Biochemist: What surface of the target does the binder cover?

Structural biologist: A largely helical face of a DNA-binding MarR family transcriptional regulator from Eubacteriales, where hydrophobic side chains lie among polar and charged ones. All structures and binding outcomes here are computed, not measured.

Biochemist: The target sequence is: MAKREKLIEFDTLLQELFKSNNCQLKELLHDLVTPTQFFLLKLIATKESCKAADIAHILDISPSAATTILDRLCKNGWVERDRSDKDRRIVWLKVTESGKTLLSDIEAKRFKLLVSQFDNITAEEIERTCEVFKKILKRR

The starting binder, an 80-residue minibinder, is: SDDEAEAAIFLFLYFLFFLIDATNKTDDPDEIDYYERLANDIIDEFSRELENAGADEELTSLFRAAARYLREFIRERKNR

A model of the two together, with the target as the first chain:
């Protein structure tokens, strides 16, 4: 009973925190990437192996539309195509060094926003919050 | 507004990749079940936020694709 009420409160606070950051984060990212570009860059960077064909499936779009989006990422210098030696029908996707730098810069700017939000929060309060997140991420 | 919708989807994408990373780092089925619940709550909240902001078809389609990807990712981890 009390746990369920606290989970509802946690959900509410999480949503409020993200809402309070909407304008600032959007302003950071708006000049750097579109939402689709951000999603695909992060996706390609985090998947162990990502094929050009995967993009059409994941986005639920036509192969030609996926090619158009990928062409823009390549033209921007953020993604490169690498045709498979084993099966030339497969085109692998990789984030370039320029794309990695862009993602790193985005993360650095996001972290600066986080730091500024915690100006009135003590290190002890941050530590206790981290302890709670560790429990959430691990069943303790 | 378009600004509100764009901001909402950027925040959703940030949380999406946080959950993907968290799910990848654990084999504890109870933790994975909790991440699935959290993902569903977040998807529901951002769905309402995008509707209220009047998100256009392009942003709405991206959100649906990203939300589906997140749910499928966690489901596949549960089934390992």
């Amino acid at each position: 009973m009390a746990k369920r009420e606290k989970l509802i409160e946690f959900d509410t606070l999480l949503q409020e925190l993200f809402k309070s950051n909407n304008c600032q984060l959007k302003e950071l990212l708006h000049d750097l990437v579109t939402p689709t570009q951000f999603f695909l860059l992060k996706l390609i960077a985090t998947k162990e192996s990502c094929k050009a064909a995967d993009i059409a499936h994941i986005l639920d779009i036509s192969p030609s539309a996926a090619t158009t989006i990928l062409d823009r990422l390549c033209k921007n210098g953020w993604v490169e195509r690498d045709r498979s030696d084993k099966d030339r029908r497969i085109v692998w996707l990789k984030v370039t060094e320029s794309g990695k730098t862009l993602l790193s810069d985005i993360e650095a700017k996001r972290f600066k926003l986080l730091v500024s939000q915690f100006d009135n929060i003590t290190a002890e309060e941050i530590e206790r919050t981290c302890e709670v997140f560790k429990k959430i991420l691990k069943r303790r | 507004s378009d600004d509100e919708a764009e901001a909402a989807i950027f925040l959703f994408l940030y949380f999406l990749f946080f959950l993907i990373d968290a799910t990848n780092k654990t084999d504890d089925p109870d933790e994975i079940d909790y991440y699935e619940r959290l993902a569903n709550d977040i998807i529901d909240e951002f769905s309402r936020e995008l509707e209220n902001a009047g998100a256009d078809e392009e942003l709405t389609s991206l959100f649906r694709a990203a939300a589906r990807y997140l749910r499928e990712f966690i489901r596949e981890r549960k089934n390992r």

How do they meet?

Structural biologist: The binder's first helix runs across the target's Asn22, Lys26, Pro35, Phe38 and Phe39. Its third helix meets Pro35, Phe39, Leu43 and Ile58. Each round mutates the current lead, initially this starting design.

Biochemist: What do Glu31Tyr, Asp41Glu and Glu45Lys do?

Structural biologist: Predicted binding is essentially unchanged, so the lead stays. All three sit in the second helix with no lasting hold on the target, and the new Lys45 only grazes the target's Phe18.

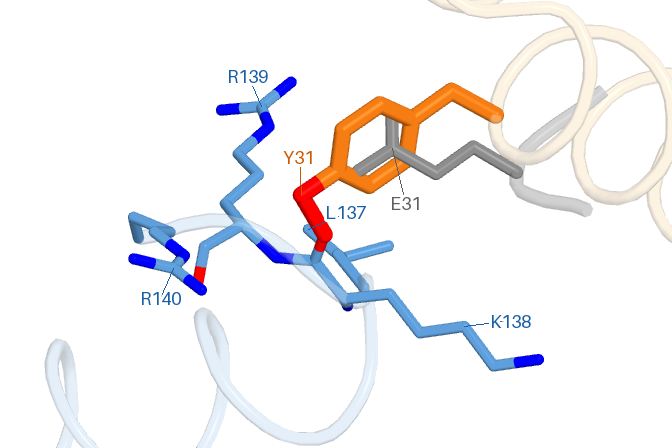
Glu31Tyr near the target's Leu137 to Arg140, with the old side chain gray, the new one orange and target residues blue. Throughout, dashed lines are the polar contacts of just the one model drawn; only those that persist from model to model count as bonds in the text.

Biochemist: And Leu13Tyr, Ala66Ser and Arg68Glu?

Structural biologist: This variant scores below the lead. Tyr13 and Ser66 keep their predecessors' partners, but Glu68 loses arginine's hydrogen bonds to the target backbone at His57 and Ile58. Carbonyl oxygens need a donor, which glutamate lacks, so that may be the cost, though the binder's Leu62 also leaves the target's Phe39.

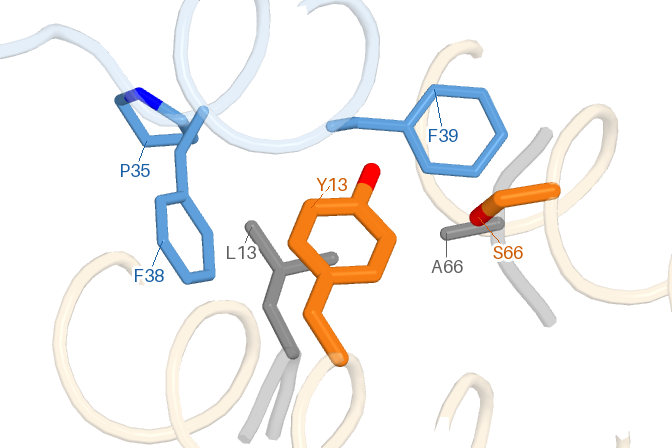
Leu13Tyr and Ala66Ser with the target's Pro35, Phe38 and Phe39.

Biochemist: What about Tyr34Ile, Tyr35Leu and Tyr69Asp?

Structural biologist: The modelled interface deteriorates sharply. Positions 34 and 35 make no stable contact either way. Tyr69, in the third helix, lies against the target's Leu43 and Ile58, whereas a short, charged aspartate engages neither, making it the likeliest cause. The binder's Tyr14 also loses the target's Phe38 and Glu107.

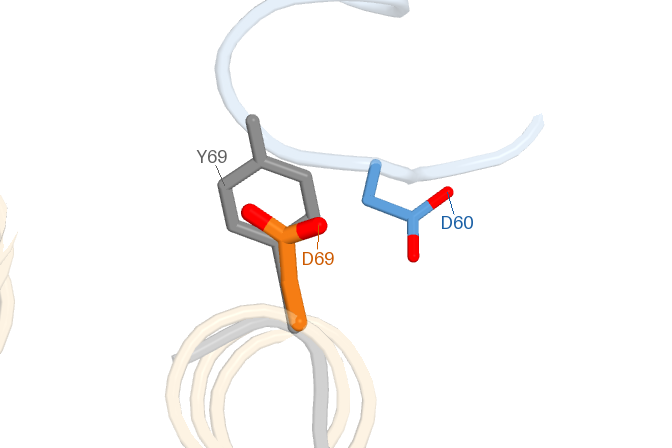
Tyr69Asp near the target's Asp60, with the old binder laid onto the new pose.

Biochemist: Suppose Tyr69Asp comes with Glu31Gln and Tyr35His?

Structural biologist: Predicted binding is again much weaker. The variant cannot be placed reliably, so its contacts are unknown, but the shared mutation adds to the suspicion against Asp69.

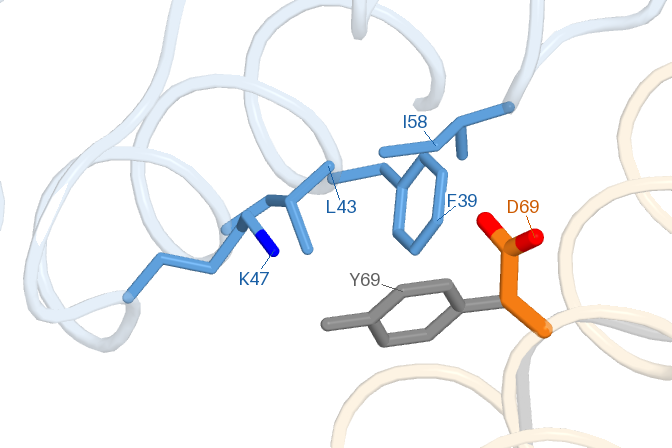
Tyr69Asp laid onto the earlier design's pose, with the target's Phe39, Leu43, Lys47 and Ile58.

Biochemist: How do Phe18Ile and Tyr34Trp fare?

Structural biologist: They score level with the lead and are not kept. Neither binder position holds the target before or after. The binder's Tyr14 slips off the target's Phe38 without evident cost.

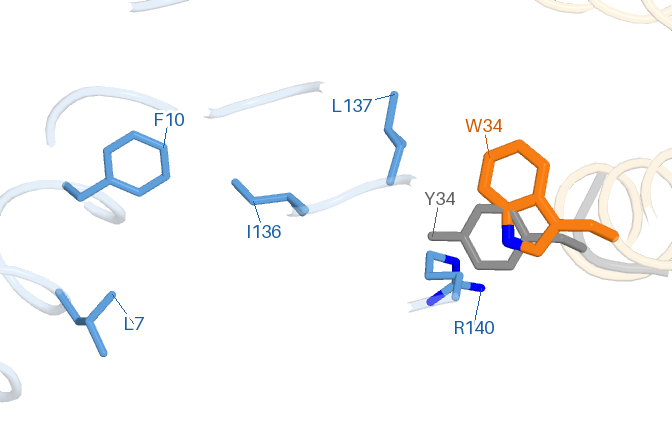
Tyr34Trp with the target's Leu7, Phe10, Ile136, Leu137 and Arg140.

Biochemist: And Asp28Gln, Glu31Asp and Arg48Asp?

Structural biologist: Predicted binding holds steady, and the lead stands. These loop and second-helix positions stay clear of the target, which probably explains why even a charge reversal passes unnoticed.

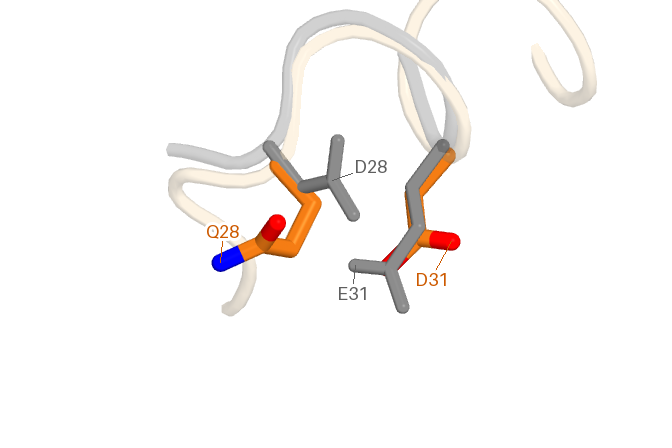
Glu31Asp and Asp28Gln, with the old binder laid onto the new pose and no target residue close enough to draw.

Biochemist: What comes of Tyr14Phe, Tyr34Leu and Tyr69Phe?

Structural biologist: The modelled interface is about as good, so none is adopted. Phe14 gives up the hydrogen bond to the target's Glu107 but adds Leu29 and Ile106, plausibly an even trade of polar for hydrophobic contact. Leu34 reaches the target's Leu137, and Phe69 retains Leu43 and Ile58.

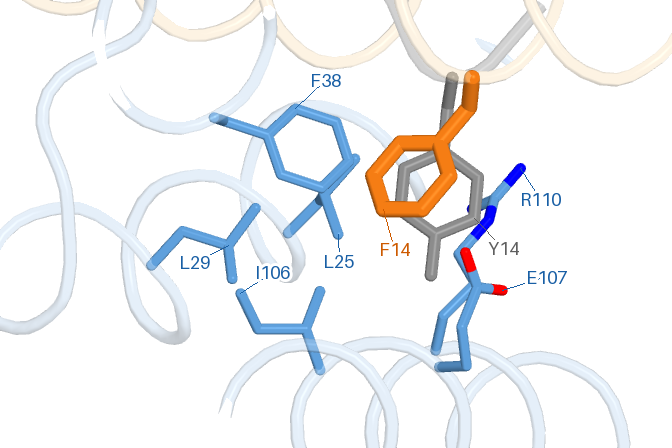
Tyr14Phe among the target's Leu25, Leu29, Phe38, Ile106, Glu107 and Arg110.

Biochemist: What about Phe10Tyr with Phe46Tyr?

Structural biologist: Predicted binding is stronger, and this becomes the current lead. In the first helix, Tyr10 still lies against the target's Lys26, Leu29, Thr34 and Pro35. It loses Phe38 but gains His30 and a hydrogen bond to the Val33 backbone. A hydroxyl suits that exposed loop backbone and probably explains the gain, since position 46 merely brushes the target's Phe18 either way, but neither mutation is tested alone.

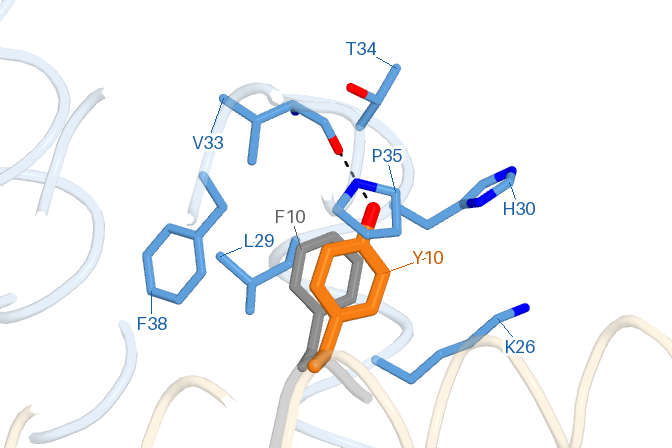
Phe10Tyr with the target's Lys26, Leu29, His30, Val33, Thr34, Pro35 and Phe38.

Biochemist: And Leu16Tyr, Tyr34His and Tyr69Ser?

Structural biologist: The variant falls below the new lead. Tyr16 keeps the target's Phe39 and His34 hardly reaches Arg140, while Ser69 loses Leu43 and only skims Ile58. Serine is presumably too small and polar to cover that patch.

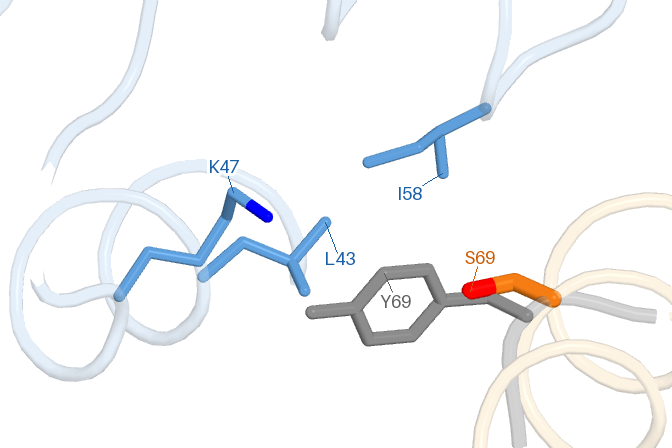
Tyr69Ser with the target's Leu43, Lys47 and Ile58.

Biochemist: What happens with Leu13Ile, Leu62His and Arg68Ile?

Structural biologist: Predicted binding is far weaker. The pose shifts: Ile13 trades the target's Phe38 for Leu25, and His62 hydrogen-bonds to Thr36 but leaves Phe39. Ile68 swaps backbone hydrogen bonds for hydrophobic contact, and the binder's Asp3 loses its salt bridge to the target's Lys26. The new contacts apparently cannot replace the original fit.

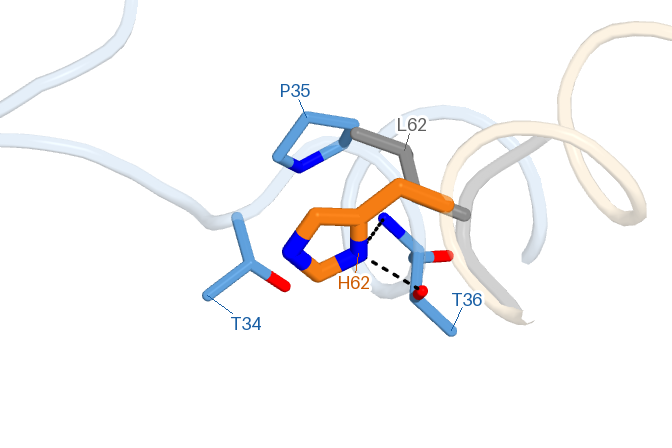
Leu62His with the target's Thr34, Pro35 and Thr36, the old binder laid onto the new pose.

Biochemist: How about Glu6Ile, Phe17Leu and Tyr46Ala?

Structural biologist: These score well below the lead. Ile6 cannot keep glutamate's hydrogen bond to the target's His30, Leu17 trades Phe39 for Phe38, and Ala46 has no partner. Losing the aromatic pairing of the binder's Phe17 with Phe39 may matter, but the effects cannot be separated.

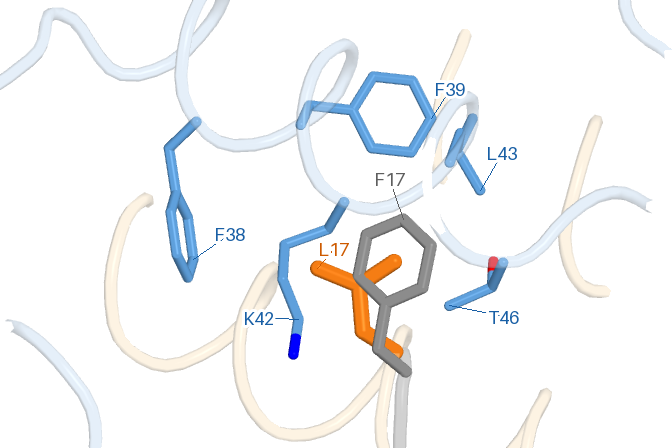
Phe17Leu with the target's Phe38, Phe39, Lys42, Leu43 and Thr46.

Biochemist: And Leu11Arg with Leu13Gly?

Structural biologist: The modelled interface deteriorates badly. Arg11 keeps the target's Asn22 but loses Phe18. Gly13 abandons Pro35, Phe38 and Phe39 altogether, probably leaving a hollow in the hydrophobic centre, and glycine can also loosen a helix.

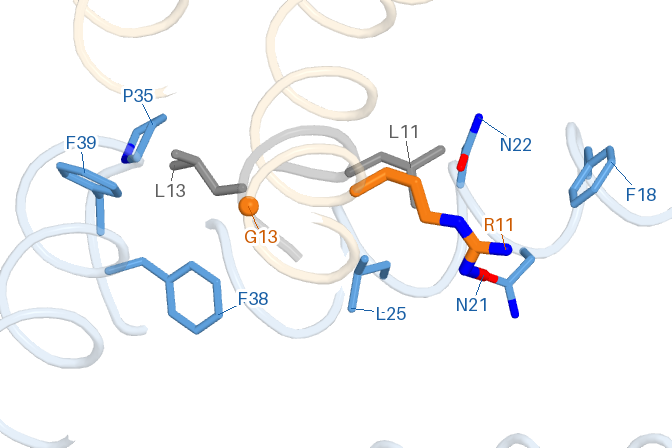
Leu11Arg and Leu13Gly with the target's Phe18, Asn22, Pro35, Phe38 and Phe39.

Biochemist: What do Leu11Gly, Tyr69Phe and Phe73Trp do?

Structural biologist: The modelled interface improves, and all three enter the current lead. Phe69 adds the target's Phe39 to Leu43 and Ile58, and the larger Trp73 newly reaches the target's Thr46. Gly11 gives up most of leucine's contact, perhaps making room for the second helix: the binder's Tyr46 and Glu49 now rest against the target's Phe18, and Tyr46 hydrogen-bonds to Asn22. No single mutation can take the credit, and Tyr69Phe earlier appeared in a neutral set.

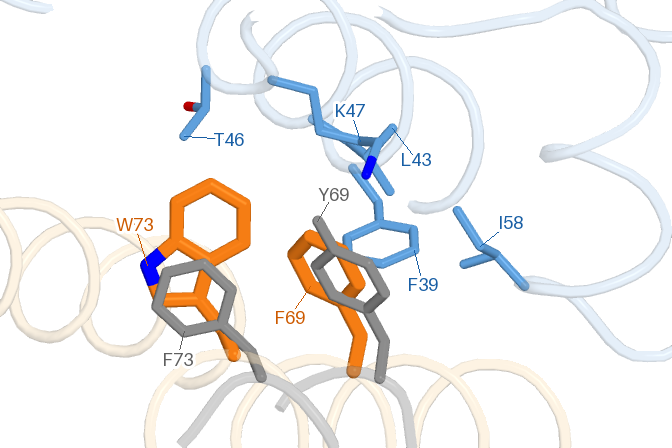
Tyr69Phe and Phe73Trp with the target's Phe39, Leu43, Thr46, Lys47 and Ile58.

Biochemist: What about Ala7Gly, Leu16Arg and Phe69Tyr?

Structural biologist: Predicted binding is much weaker. No trustworthy pose emerges, so contacts cannot explain it. Tyr69 served in earlier leads, which casts suspicion on removing the methyl group facing the target's Asn22 and Lys26, or on the new charge at binder position 16.

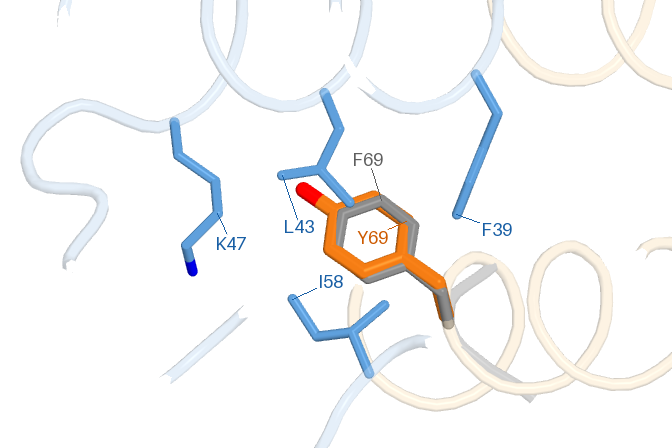
Phe69Tyr laid onto the earlier design's pose, with the target's Phe39, Leu43, Lys47 and Ile58.

Biochemist: And Tyr14Phe with Tyr34Phe?

Structural biologist: The pair scores on a par with the lead, which stays. Phe14 exchanges hydrogen bonds to the target's Glu107 and Arg110 for contact with Leu29, Phe38 and Ile106, while Phe34 remains peripheral. The hydroxyl at 14 looks dispensable.

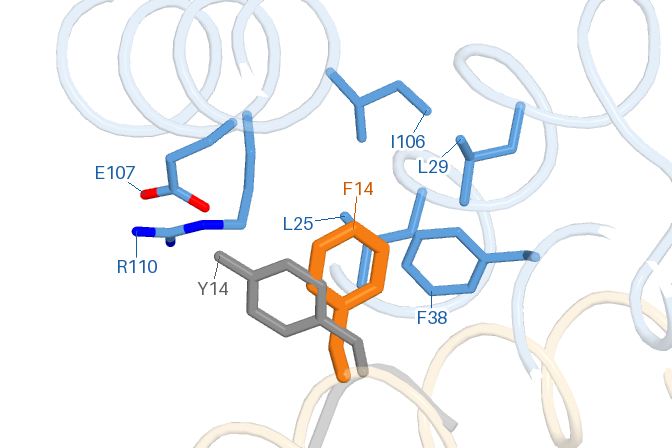
Tyr14Phe with the target's Leu25, Leu29, Phe38, Ile106, Glu107 and Arg110.

Biochemist: How do Ile9Ala and Asn24Ser compare?

Structural biologist: There is no real change in predicted binding, and neither is retained. Alanine still reaches the target's Pro35, so isoleucine's bulk seems unnecessary, and position 24 stays out of contact.

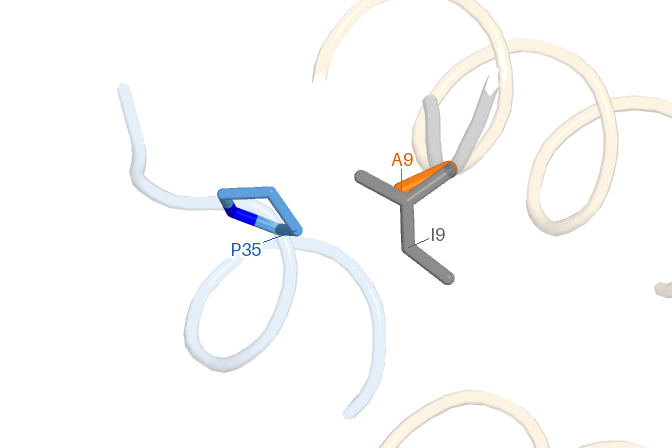
Ile9Ala beside the target's Pro35.

Biochemist: What about Leu13Asp with Tyr14Phe?

Structural biologist: Predicted binding is weaker. Phe14 makes much the same exchange as in its neutral rounds, so Asp13 is the likelier cause. It loses the target's Pro35 and sets a carboxylate against Phe38 and Phe39, which offer no compensating charge.

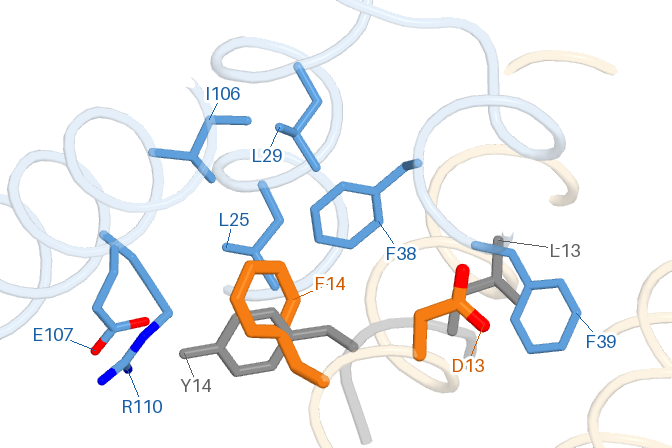
Tyr14Phe and Leu13Asp with the target's Leu25, Leu29, Phe38, Phe39 and Arg110.

Biochemist: And Asn24Phe, Tyr34Val and Leu62Lys?

Structural biologist: This set scores far below the lead. Phe24 gains the target's Thr46 and Val34 stays marginal, but Lys62 loses Pro35 and Phe39 and scarcely meets Thr36. The binder's Leu59 also leaves Pro35. A charged side chain probably cannot replace leucine on this hydrophobic surface.

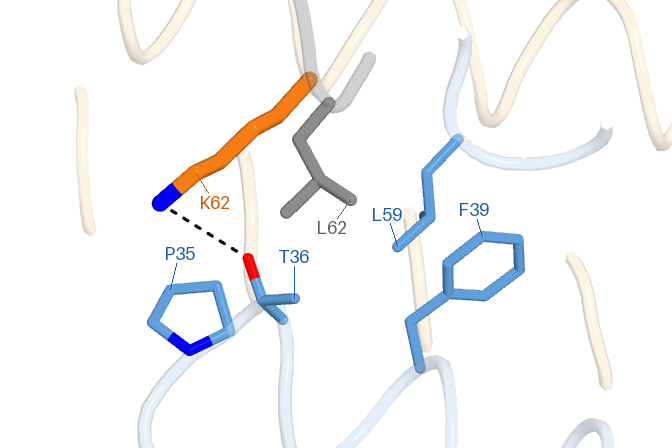
Leu62Lys with the target's Pro35, Thr36, Phe39 and Leu59.

Biochemist: Which design comes out best overall?

Structural biologist: The one carrying Phe10Tyr, Leu11Gly, Phe46Tyr, Tyr69Phe and Phe73Trp. It scores above the start, with a confidently predicted interface.

Its sequence is: SDDEAEAAIYGFLYFLFFLIDATNKTDDPDEIDYYERLANDIIDEYSRELENAGADEELTSLFRAAARFLREWIRERKNR

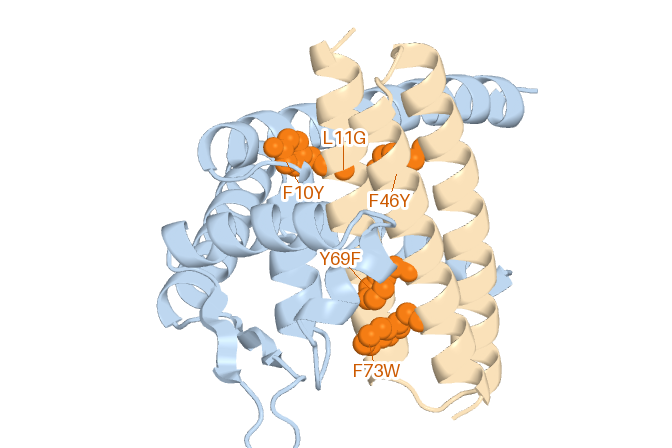
The whole final complex, with the target pale blue, the binder pale orange and side chains that differ from the start as orange spheres.

Biochemist: So what does this target want from a binder?

Structural biologist: The predictions favor hydrophobic cover over the target's Pro35, Phe38, Phe39, Leu43 and Ile58, supplied by the binder's Leu13, Phe17, Leu62 and an aromatic ring at 69. Either tyrosine or phenylalanine serves at 14. Around that core, they favor hydrogen-bond donors for the target's backbone: Tyr10 for Val33, and Arg68 for His57 and Ile58. The binder's Asp3 and Glu49 pair with the target's Lys26 and Lys19. Gly11, Tyr46 and Trp73 accompany a wider interface, though their support comes only from combinations.

The predictions disfavor charged or very small residues at binder positions 13 and 69, and histidine or lysine at 62. Variants that replace Ala7, Phe17 or Arg68 also fare worse, always alongside other mutations, while peripheral positions such as 31 and 34 appear to offer little.